# Mutating a nanobody against a Xaa-Pro dipeptidyl-peptidase-like protein

The target is a Xaa-Pro dipeptidyl-peptidase-like domain-containing protein from Pseudomonadota.

Target sequence: MTTTPPPAPAFPDVLGTVLLHGPAGALEVAVDYPEPADARRGVAIVCHPNPPDGGTMHNKVVTMTARALNELGLVTVRFNFRGVGQSEGEFDNGRGEVLDLMAVADWVRKARPDDALWLAGFSFGSWVALMGARQLPVQQMISIAPPVGLRDFAGVLPPTCPWLVVQGEADEIVSAQQVFDWMARQQPAPTVVRMPETGHFFHRRLLDLRGAIKNGVRKNLPPPLAS

Starting nanobody, numbered sequentially: EVQLVESGGGLVQPGGSLTLSCAASGFTFSYTFMAWYRQAPGKKRELVAGIYDEEPGNYMDSVKGRFTISRDNAKNSVYLQMNSLRAEDTAVYYCARFRDGDGPDGYFDHWGQGTLVTVSS

Folding the sequences together gives this model.
């Protein structure tokens, strides 16, 4: 007995939400576009924080990251991991969530084969993005409050592409010092932006986060679409 | 309905020990971030320690080496082992559930009623 999977949905031409068939069932995906005059040949996938703690693609750090990248001219793709929102399946503590990212990335790459692929993630989502990047042609990694010390980073390989880390120095959940120490040992080491007086969710610092992202990746922007 | 029930508080002499427990119900407990807070009279609540799954996060500086946070996912419980207690540790201790959100207390949305720890000779 075999069944064929349903056809993949069309990649939206404008701002839109679709259901993609993922490895544990439907995956809820949202696509946002830059202003057409600013558009570049690049797409970023942004991964959300821990689902059991209520993390979704609507998390304020995730949406601010997507906004920053749209303002730089990239198409952005957010999605809900398995078991979140309209996405089917159940939380699998990262193992399945990496597979969800891979399914979204495959769909994105088929729809936009000439775009540079960027990955970003917040907290849990940063771990998933780092794990998925091993199998993807990632040209920029953005890790926001990576949960060093709370998750096993021994299996994380440093990306060979430019790598930006943004970490609040007053993070009440993730030890900022453990993040700084671990990142300093990586080869190649990432660019680490330390944000003073900033907690895990960047409360009252979201505009500073936007600035840190934009400034930290500006020299690696993909070429303009209108060339 | 989310419920957090602390127990184990009491009167103890300086240098003594207590173990606090927090029983959680009404939500999926595994893989969540849980924390102990305390509040002394006239002071702000302060984070004592947090834990994600079986991995302790930060401890406040004044309790490092004396307090240990742990959890048992099978029993839906979080514990705080408090050793070498001092008068300054006198406070009501609260178990709190972390939630991703943007409300005024948006990092912790549910709190127990608290358990009083008094350290006095």
């Amino acid at each position: 007995m075999t069944t064929t999977p349903p056809p993949a949905p069309a990649f939206p031409d404008v701002l839109g939400t679709v259901l993609l068939h993922g490895p544990a069932g439907a995956l809820e995906v949202a696509v946002d576009y830059p202003e057409p005059a600013d558009a570049r040949r690049g797409v970023a996938i942004v991964c959300h924080p821990n689902p059991p703690d209520g993390g979704t693609m609507h998390n304020k750090v995730v949406t601010m990251t997507a906004r920053a990248l749209n303002e730089l001219g990239l198409v952005t793709v957010r999605f809900n991991f398995r078991g979140v929102g309209q996405s089917e399946g159940e939380f699998d503590n990262g193992r399945g969530e990496v597979l969800d990212l891979m399914a979204v990335a495959d769909w994105v790459r088929k729809a936009r084969p000439d775009d540079a692929l960027w990955l970003a993630g917040f907290s849990f989502g940063s771990w998933v993005a780092l794990m998925g990047a091993r199998q993807l042609p990632v040209q920029q990694m953005i890790s926001i409050a990576p949960p060093v010390g709370l998750r096993d980073f021994a299996g994380v390989l440093p990306p060979t592409c430019p790598w930006l880390v943004v970490q609040g120095e007053a993070d009440e959940i993730v030890s900022a010092q453990q993040v700084f120490d671990w990142m300093a040992r990586q080869q190649p080491a990432p660019t680490v932006v330390r944000m003073p007086e900033t907690g895990h969710f960047f409360h009252r610092r979201l505009l500073d986060l936007r600035g840190a992202i934009k400034n930290g990746v500006r020299k690696n922007l993909p070429p303009p679409l209108a060339s | 309905e989310v419920q957090l029930v602390e127990s184990g508080g009491g009167l103890v002499q300086p240098g003594g020990s207590l173990t606090l427990s927090c029983a959680a119900s009404g939500f999926t407990f595994s893989y969540t971030f849980m924390a102990w807070y305390r509040q002394a009279p006239g002071k702000k609540r302060e984070l004592v320690a947090g834990i994600y799954d079986e991995e302790p996060g930060n401890y406040m500086d004044s309790v490092k080496g004396r307090f240990t946070i742990s959890r048992d996912n099978a029993k839906n419980s979080v514990y705080l082992q408090m050793n070498s207690l001092r008068a300054e540790d006198t406070a009501v201790y609260y178990c709190a559930r972390f939630r991703d959100g943007d409300g005024p207390d948006g990092y912790f949305d549910h709190w127990g009623q608290g358990t009083l720890v008094t350290v006095s000779s």

All structures and outcomes here are computed, so experiments could tell a different story.

## Y52H/E55R

In the binder's CDR2 loop, Tyr52 and Glu55 both touch target Leu150, and Tyr52 hydrogen-bonds to target Asn50. According to the prediction, the Y52H/E55R mutant binds about as well as the start, which remains the incumbent. Both new residues still meet Leu150. The Asn50 bond disappears, suggesting it is dispensable or compensated for.

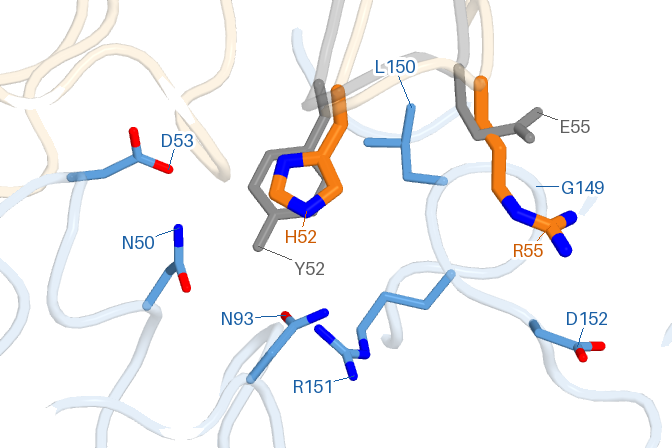
Y52H/E55R near target Asn50 and Leu150, with old side chains gray, new ones orange and target residues blue. The close-ups each come from a single predicted structure, whose polar contacts are dashed; the text counts only contacts that most of the models share.

## T32I/F33I

In CDR1, Thr32 rests on target Pro52, while Phe33 touches target Ile173 and bonds through its backbone to target Asp53. The predicted outcome of T32I/F33I is a large loss of affinity. No reliable pose emerges to show which isoleucine is responsible.

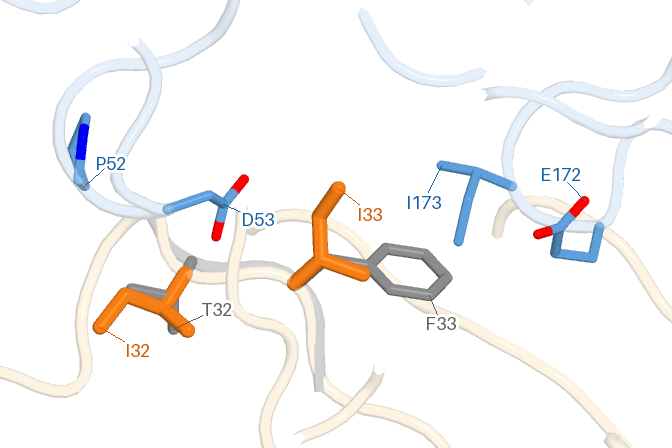
T32I/F33I beside target Pro52, Asp53 and Ile173.

## T32N/F33H

The same neighbors of target Pro52 and Ile173 now become asparagine and histidine. T32N/F33H is a probable severe impairment. The binding geometry is again uncertain, but poor results with both greasy and polar replacements suggest that shape matters here.

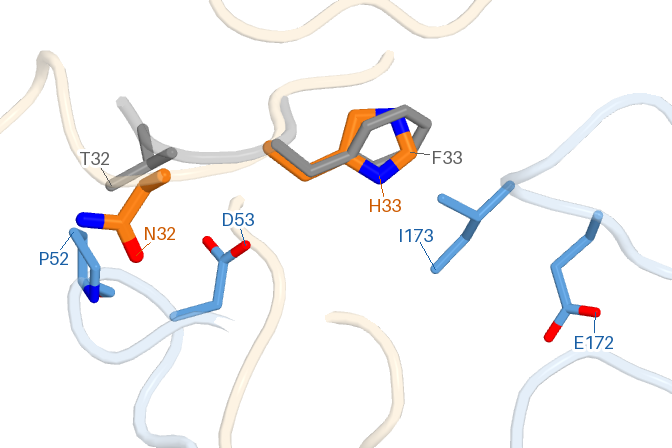
T32N/F33H overlaid on the incumbent's pose, near target Pro52, Asp53 and Ile173.

## F33H/N58S

This mutant keeps Thr32 and replaces Phe33 and Asn58, which touch target Ile173 and Ser175 respectively. When you put F33H/N58S into the binder, predicted affinity falls. His33 adds a hydrogen bond to target Asp53 but leaves Ile173, while Ser58 bonds to target Gln178. The new bonds may not repay the lost hydrophobic contact.

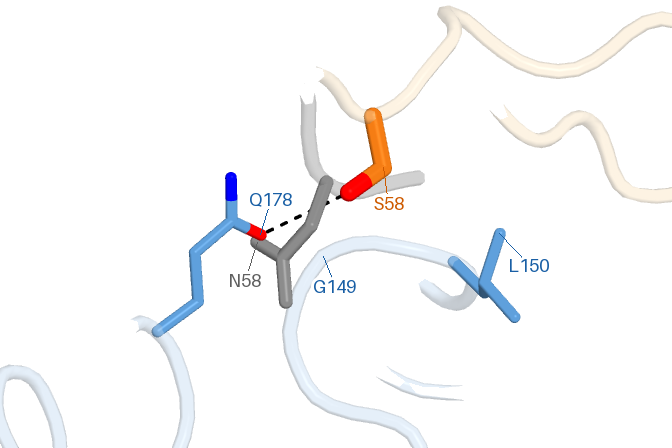
N58S near target Leu150 and Gln178, with the old binder overlaid on the new pose.

## T32S/F98Y

Binder Thr32 touches target Pro52, and CDR3's Phe98 lies against target Asp53, Ile173 and Phe201. The T32S/F98Y mutant is predicted to bind worse than the incumbent. Tyr98 keeps those partners, but Ser32 only grazes Pro52. Either the missing threonine methyl or the cost of burying tyrosine's hydroxyl could be responsible.

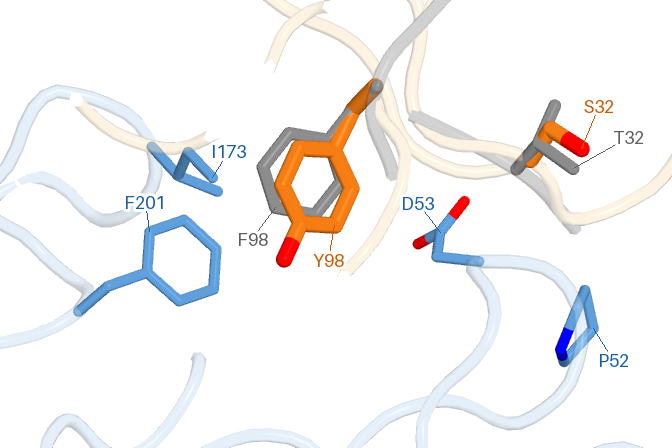
T32S/F98Y with target Pro52, Asp53, Ile173 and Phe201.

## P56S/R99N

Binder Pro56 skims target Gly149 and Leu150, while Arg99 touches target Asp53 and hydrogen-bonds to the backbone of target Pro52. For P56S/R99N, the computed outcome is a steep drop in affinity. Without a trustworthy pose, losing arginine's reach or proline's rigidity is only a possible explanation.

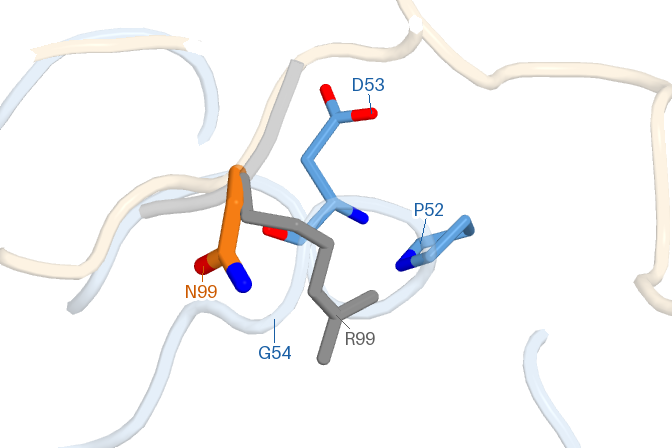
R99N beside target Pro52, Asp53 and Gly54.

## E55R/F98L/Y107V

Binder Glu55 touches target Leu150, and the rings of Phe98 and Tyr107 both meet target Phe201. E55R/F98L/Y107V is a predicted improvement and becomes the incumbent.

Arg55 extends to target Arg151 and Asp152, Leu98 retains Phe201, and Val107 makes no lasting contact. Arginine may suit the acidic Asp152, although it brought no net gain alongside Y52H. Leucine may also fit better, but neither mutation is tested alone.

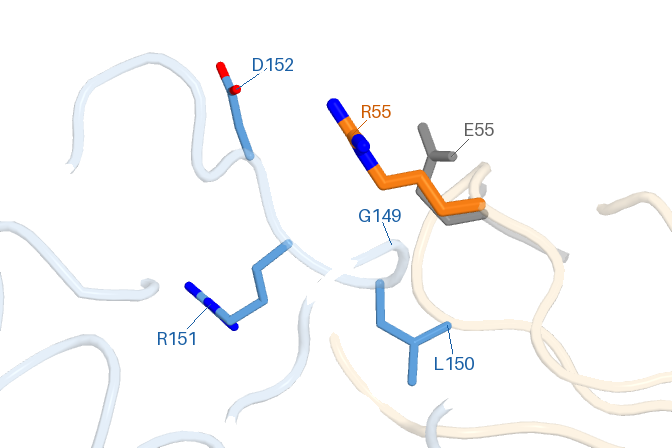
E55R near target Leu150, Arg151 and Asp152.

## Y52T/L98F

Binder Tyr52 now hydrogen-bonds to target Asn93 and Arg151, while Leu98 touches target Asp53 and Phe201. When you introduce Y52T/L98F, modelled affinity falls. Thr52 trades those bonds for one to the backbone of target Leu150, and Phe98 keeps leucine's partners. Threonine's shorter reach is a plausible cause, though the reversion could contribute.

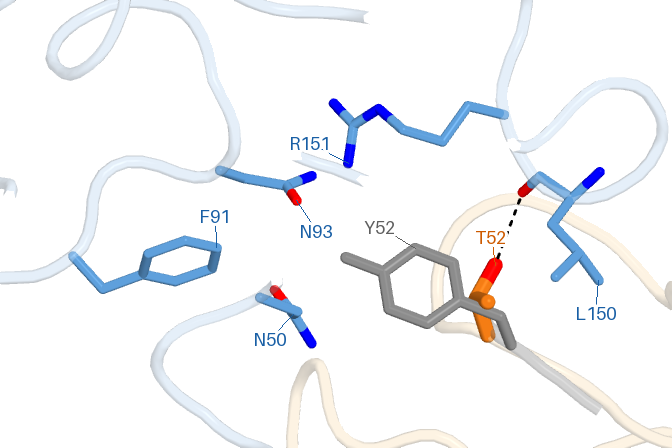
Y52T among target Asn93, Leu150 and Arg151.

## F33M/Y52I/R55Y

Binder Phe33, Tyr52 and Arg55 all gather around target Leu150. According to the prediction, F33M/Y52I/R55Y binds far worse than the incumbent. Met33 loses Leu150, Ile52 cannot hydrogen-bond to target Asn93 or Arg151, and Tyr55 misses target Arg151 and Asp152. These losses probably add up.

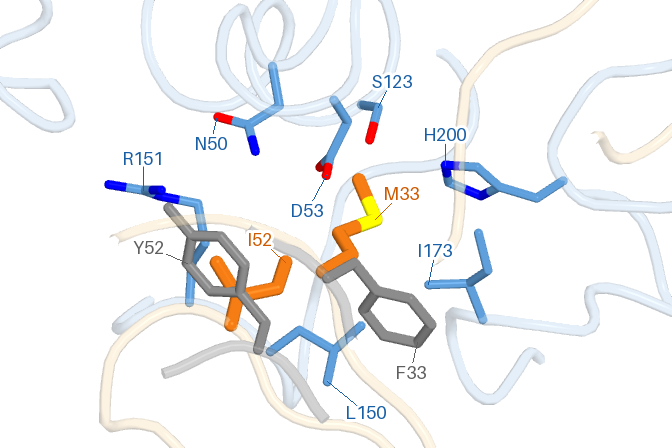
F33M/Y52I near target Leu150, Arg151 and Ile173.

## L98D/G106S

Binder Leu98 sits against target Asp53 and Phe201, and Gly106 brushes the latter. The expected result of L98D/G106S is a large affinity loss. No dependable pose is available, but a carboxylate between an acid and an aromatic ring is likely unfavorable. Serine might also constrain the loop.

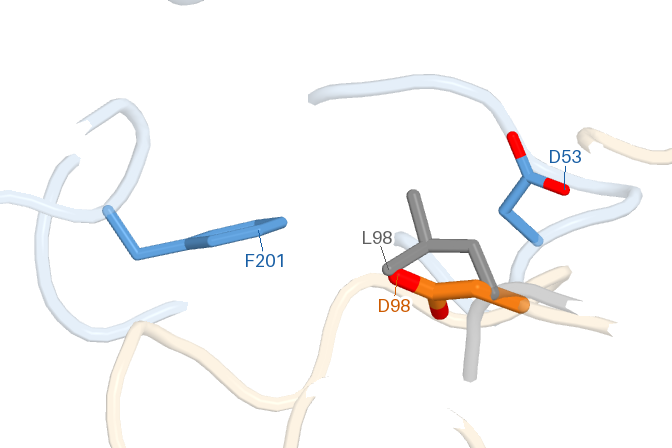
L98D overlaid on the incumbent's pose, beside target Asp53 and Phe201.

## D100Y/V107Y

Binder Asp100 hydrogen-bonds to target Asn59, touches target Phe201 and pairs backbones with target Asp53. Val107 has no steady partner. D100Y/V107Y is a predicted improvement, and both mutations carry forward.

Tyr100 keeps the backbone bond, spreads across target Pro49, Gly54, Gly55 and Phe122, and hydrogen-bonds to target Ser123 and His200. It appears to fill a pocket that suits a ring with a polar tip. Tyr107 regains Phe201 and may share the credit.

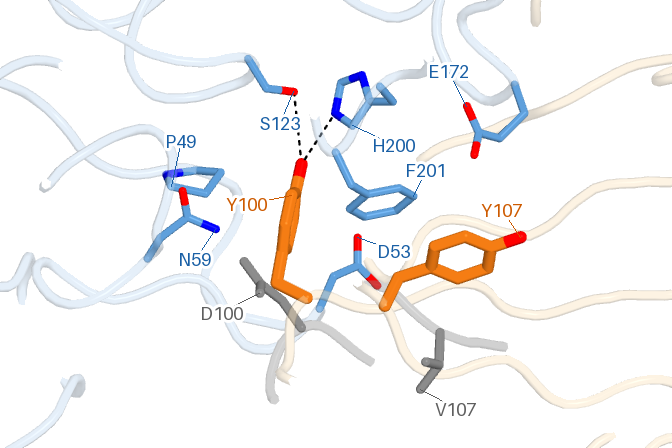
D100Y/V107Y with target Pro49, Ser123, His200 and Phe201.

## Y31F/G50D

Binder Tyr31 leans on target Pro52, Phe91 and Asn93, while Gly50 scarcely reaches target Leu150. With Y31F/G50D in the binder, predicted affinity falls sharply. Phe31 preserves tyrosine's contacts, but Asp50 lands near target Glu172, whose backbone loses its bond to binder Tyr37. Charge repulsion or crowding is plausible, though the missing hydroxyl cannot be ruled out.

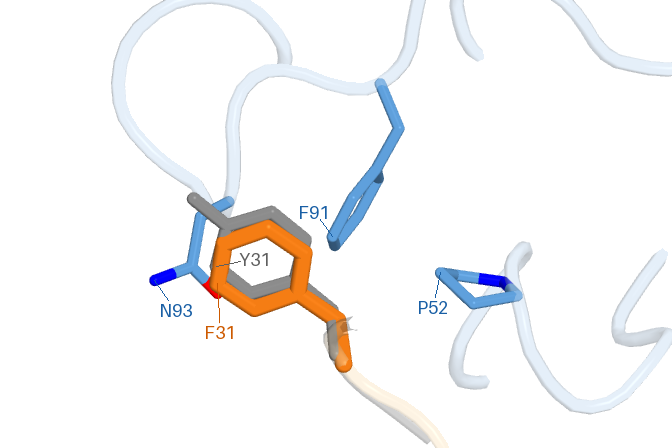
Y31F against target Pro52, Phe91 and Asn93.

## I51L/N58S

Binder Ile51 grazes target Leu150. Asn58 touches target Gly149 and Leu150 and bonds to the backbone of target Ile173. The I51L/N58S mutant is predicted to bind better and replaces the incumbent.

Leu51 remains peripheral, while Ser58 switches the hydrogen bond to target Gln178. That bond also appeared in F33H/N58S, hinting that histidine was the liability there. Leu51 may still help indirectly by adjusting the loop.

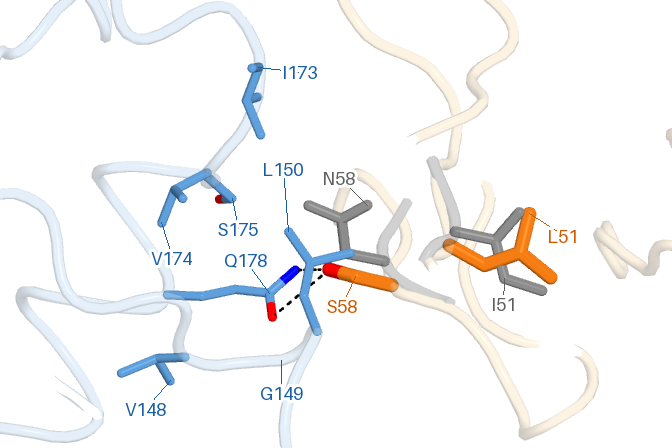
I51L/N58S near target Gly149, Leu150, Ile173 and Gln178.

## F33N/G50L/Y107V

Binder Phe33 bridges target Leu150 and Ile173, Gly50 lies near Leu150, and Tyr107 meets target Phe201. The predicted outcome of F33N/G50L/Y107V is much weaker binding. Asn33 adds a bond to target Asp53 and Leu50 reaches Ile173, but the hydrophobic contacts of both rings vanish, apparently a poor trade.

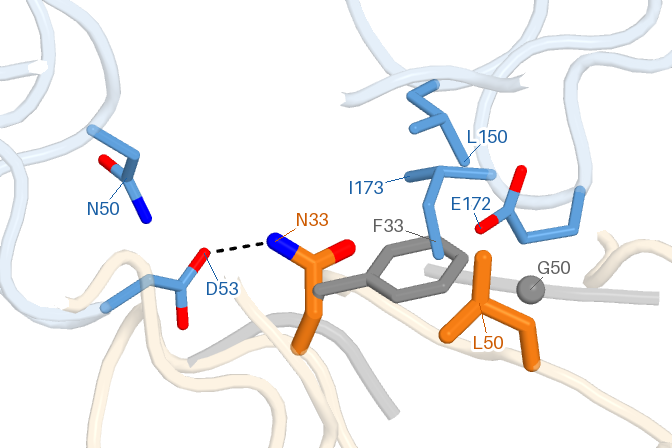
F33N/G50L near target Asp53, Leu150 and Ile173.

## F33Y/L51I/Y100D

Binder Phe33 contacts target Leu150 and Ile173, Leu51 skims Leu150, and Tyr100 reaches target Ser123 and His200. F33Y/L51I/Y100D is a probable major impairment. Tyr33 keeps phenylalanine's partners and Ile51 has no steady contact. Asp100 still bonds to target Asp53 and His200 but gives up Ser123 and the extensive packing, making the emptied pocket the likeliest cause.

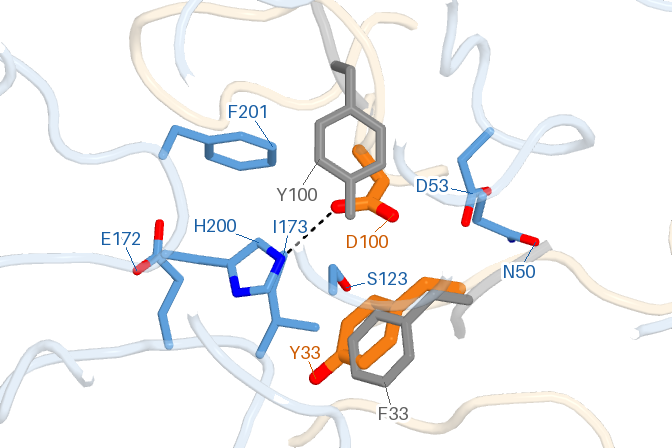
F33Y/Y100D with target Asp53, Ser123, Ile173 and His200.

## What this target wants

The best design carries I51L/E55R/N58S/F98L/D100Y. It has a confidently modelled interface and is predicted to bind far better than the start.

Final sequence: EVQLVESGGGLVQPGGSLTLSCAASGFTFSYTFMAWYRQAPGKKRELVAGLYDERPGSYMDSVKGRFTISRDNAKNSVYLQMNSLRAEDTAVYYCARLRYGDGPDGYFDHWGQGTLVTVSS

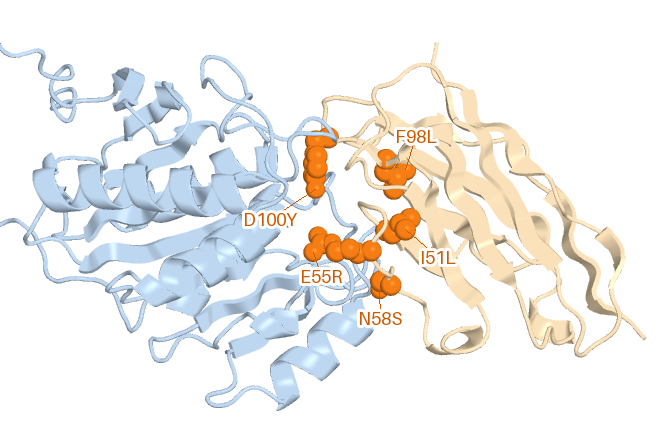
The final complex, with the target pale blue, the binder pale orange and side chains that differ from the start as orange spheres.

In CDR3, the predictions favor tyrosine at binder position 100, packing broadly and bonding to target Ser123 and His200. Leu98 and Tyr107 supply hydrophobic surface for target Phe201, and Asp102 forms a salt bridge with target Lys60.

In CDR1, they favor Tyr31 and Thr32 against target Pro52, with a nonpolar ring at 33 spanning target Leu150 and Ile173. In CDR2, they favor a polar aromatic at 52 beside Leu150 and a small hydrogen-bonding residue at 58 facing target Gln178.

They argue against acids at binder positions 50, 98 and 100, and every mutant that replaces Thr32, Phe33 or Arg99 fares worse. Because the mutations always come in groups, each single-position preference is an inference. The recurring pattern is that an extra hydrogen bond does not appear to compensate for lost hydrophobic packing.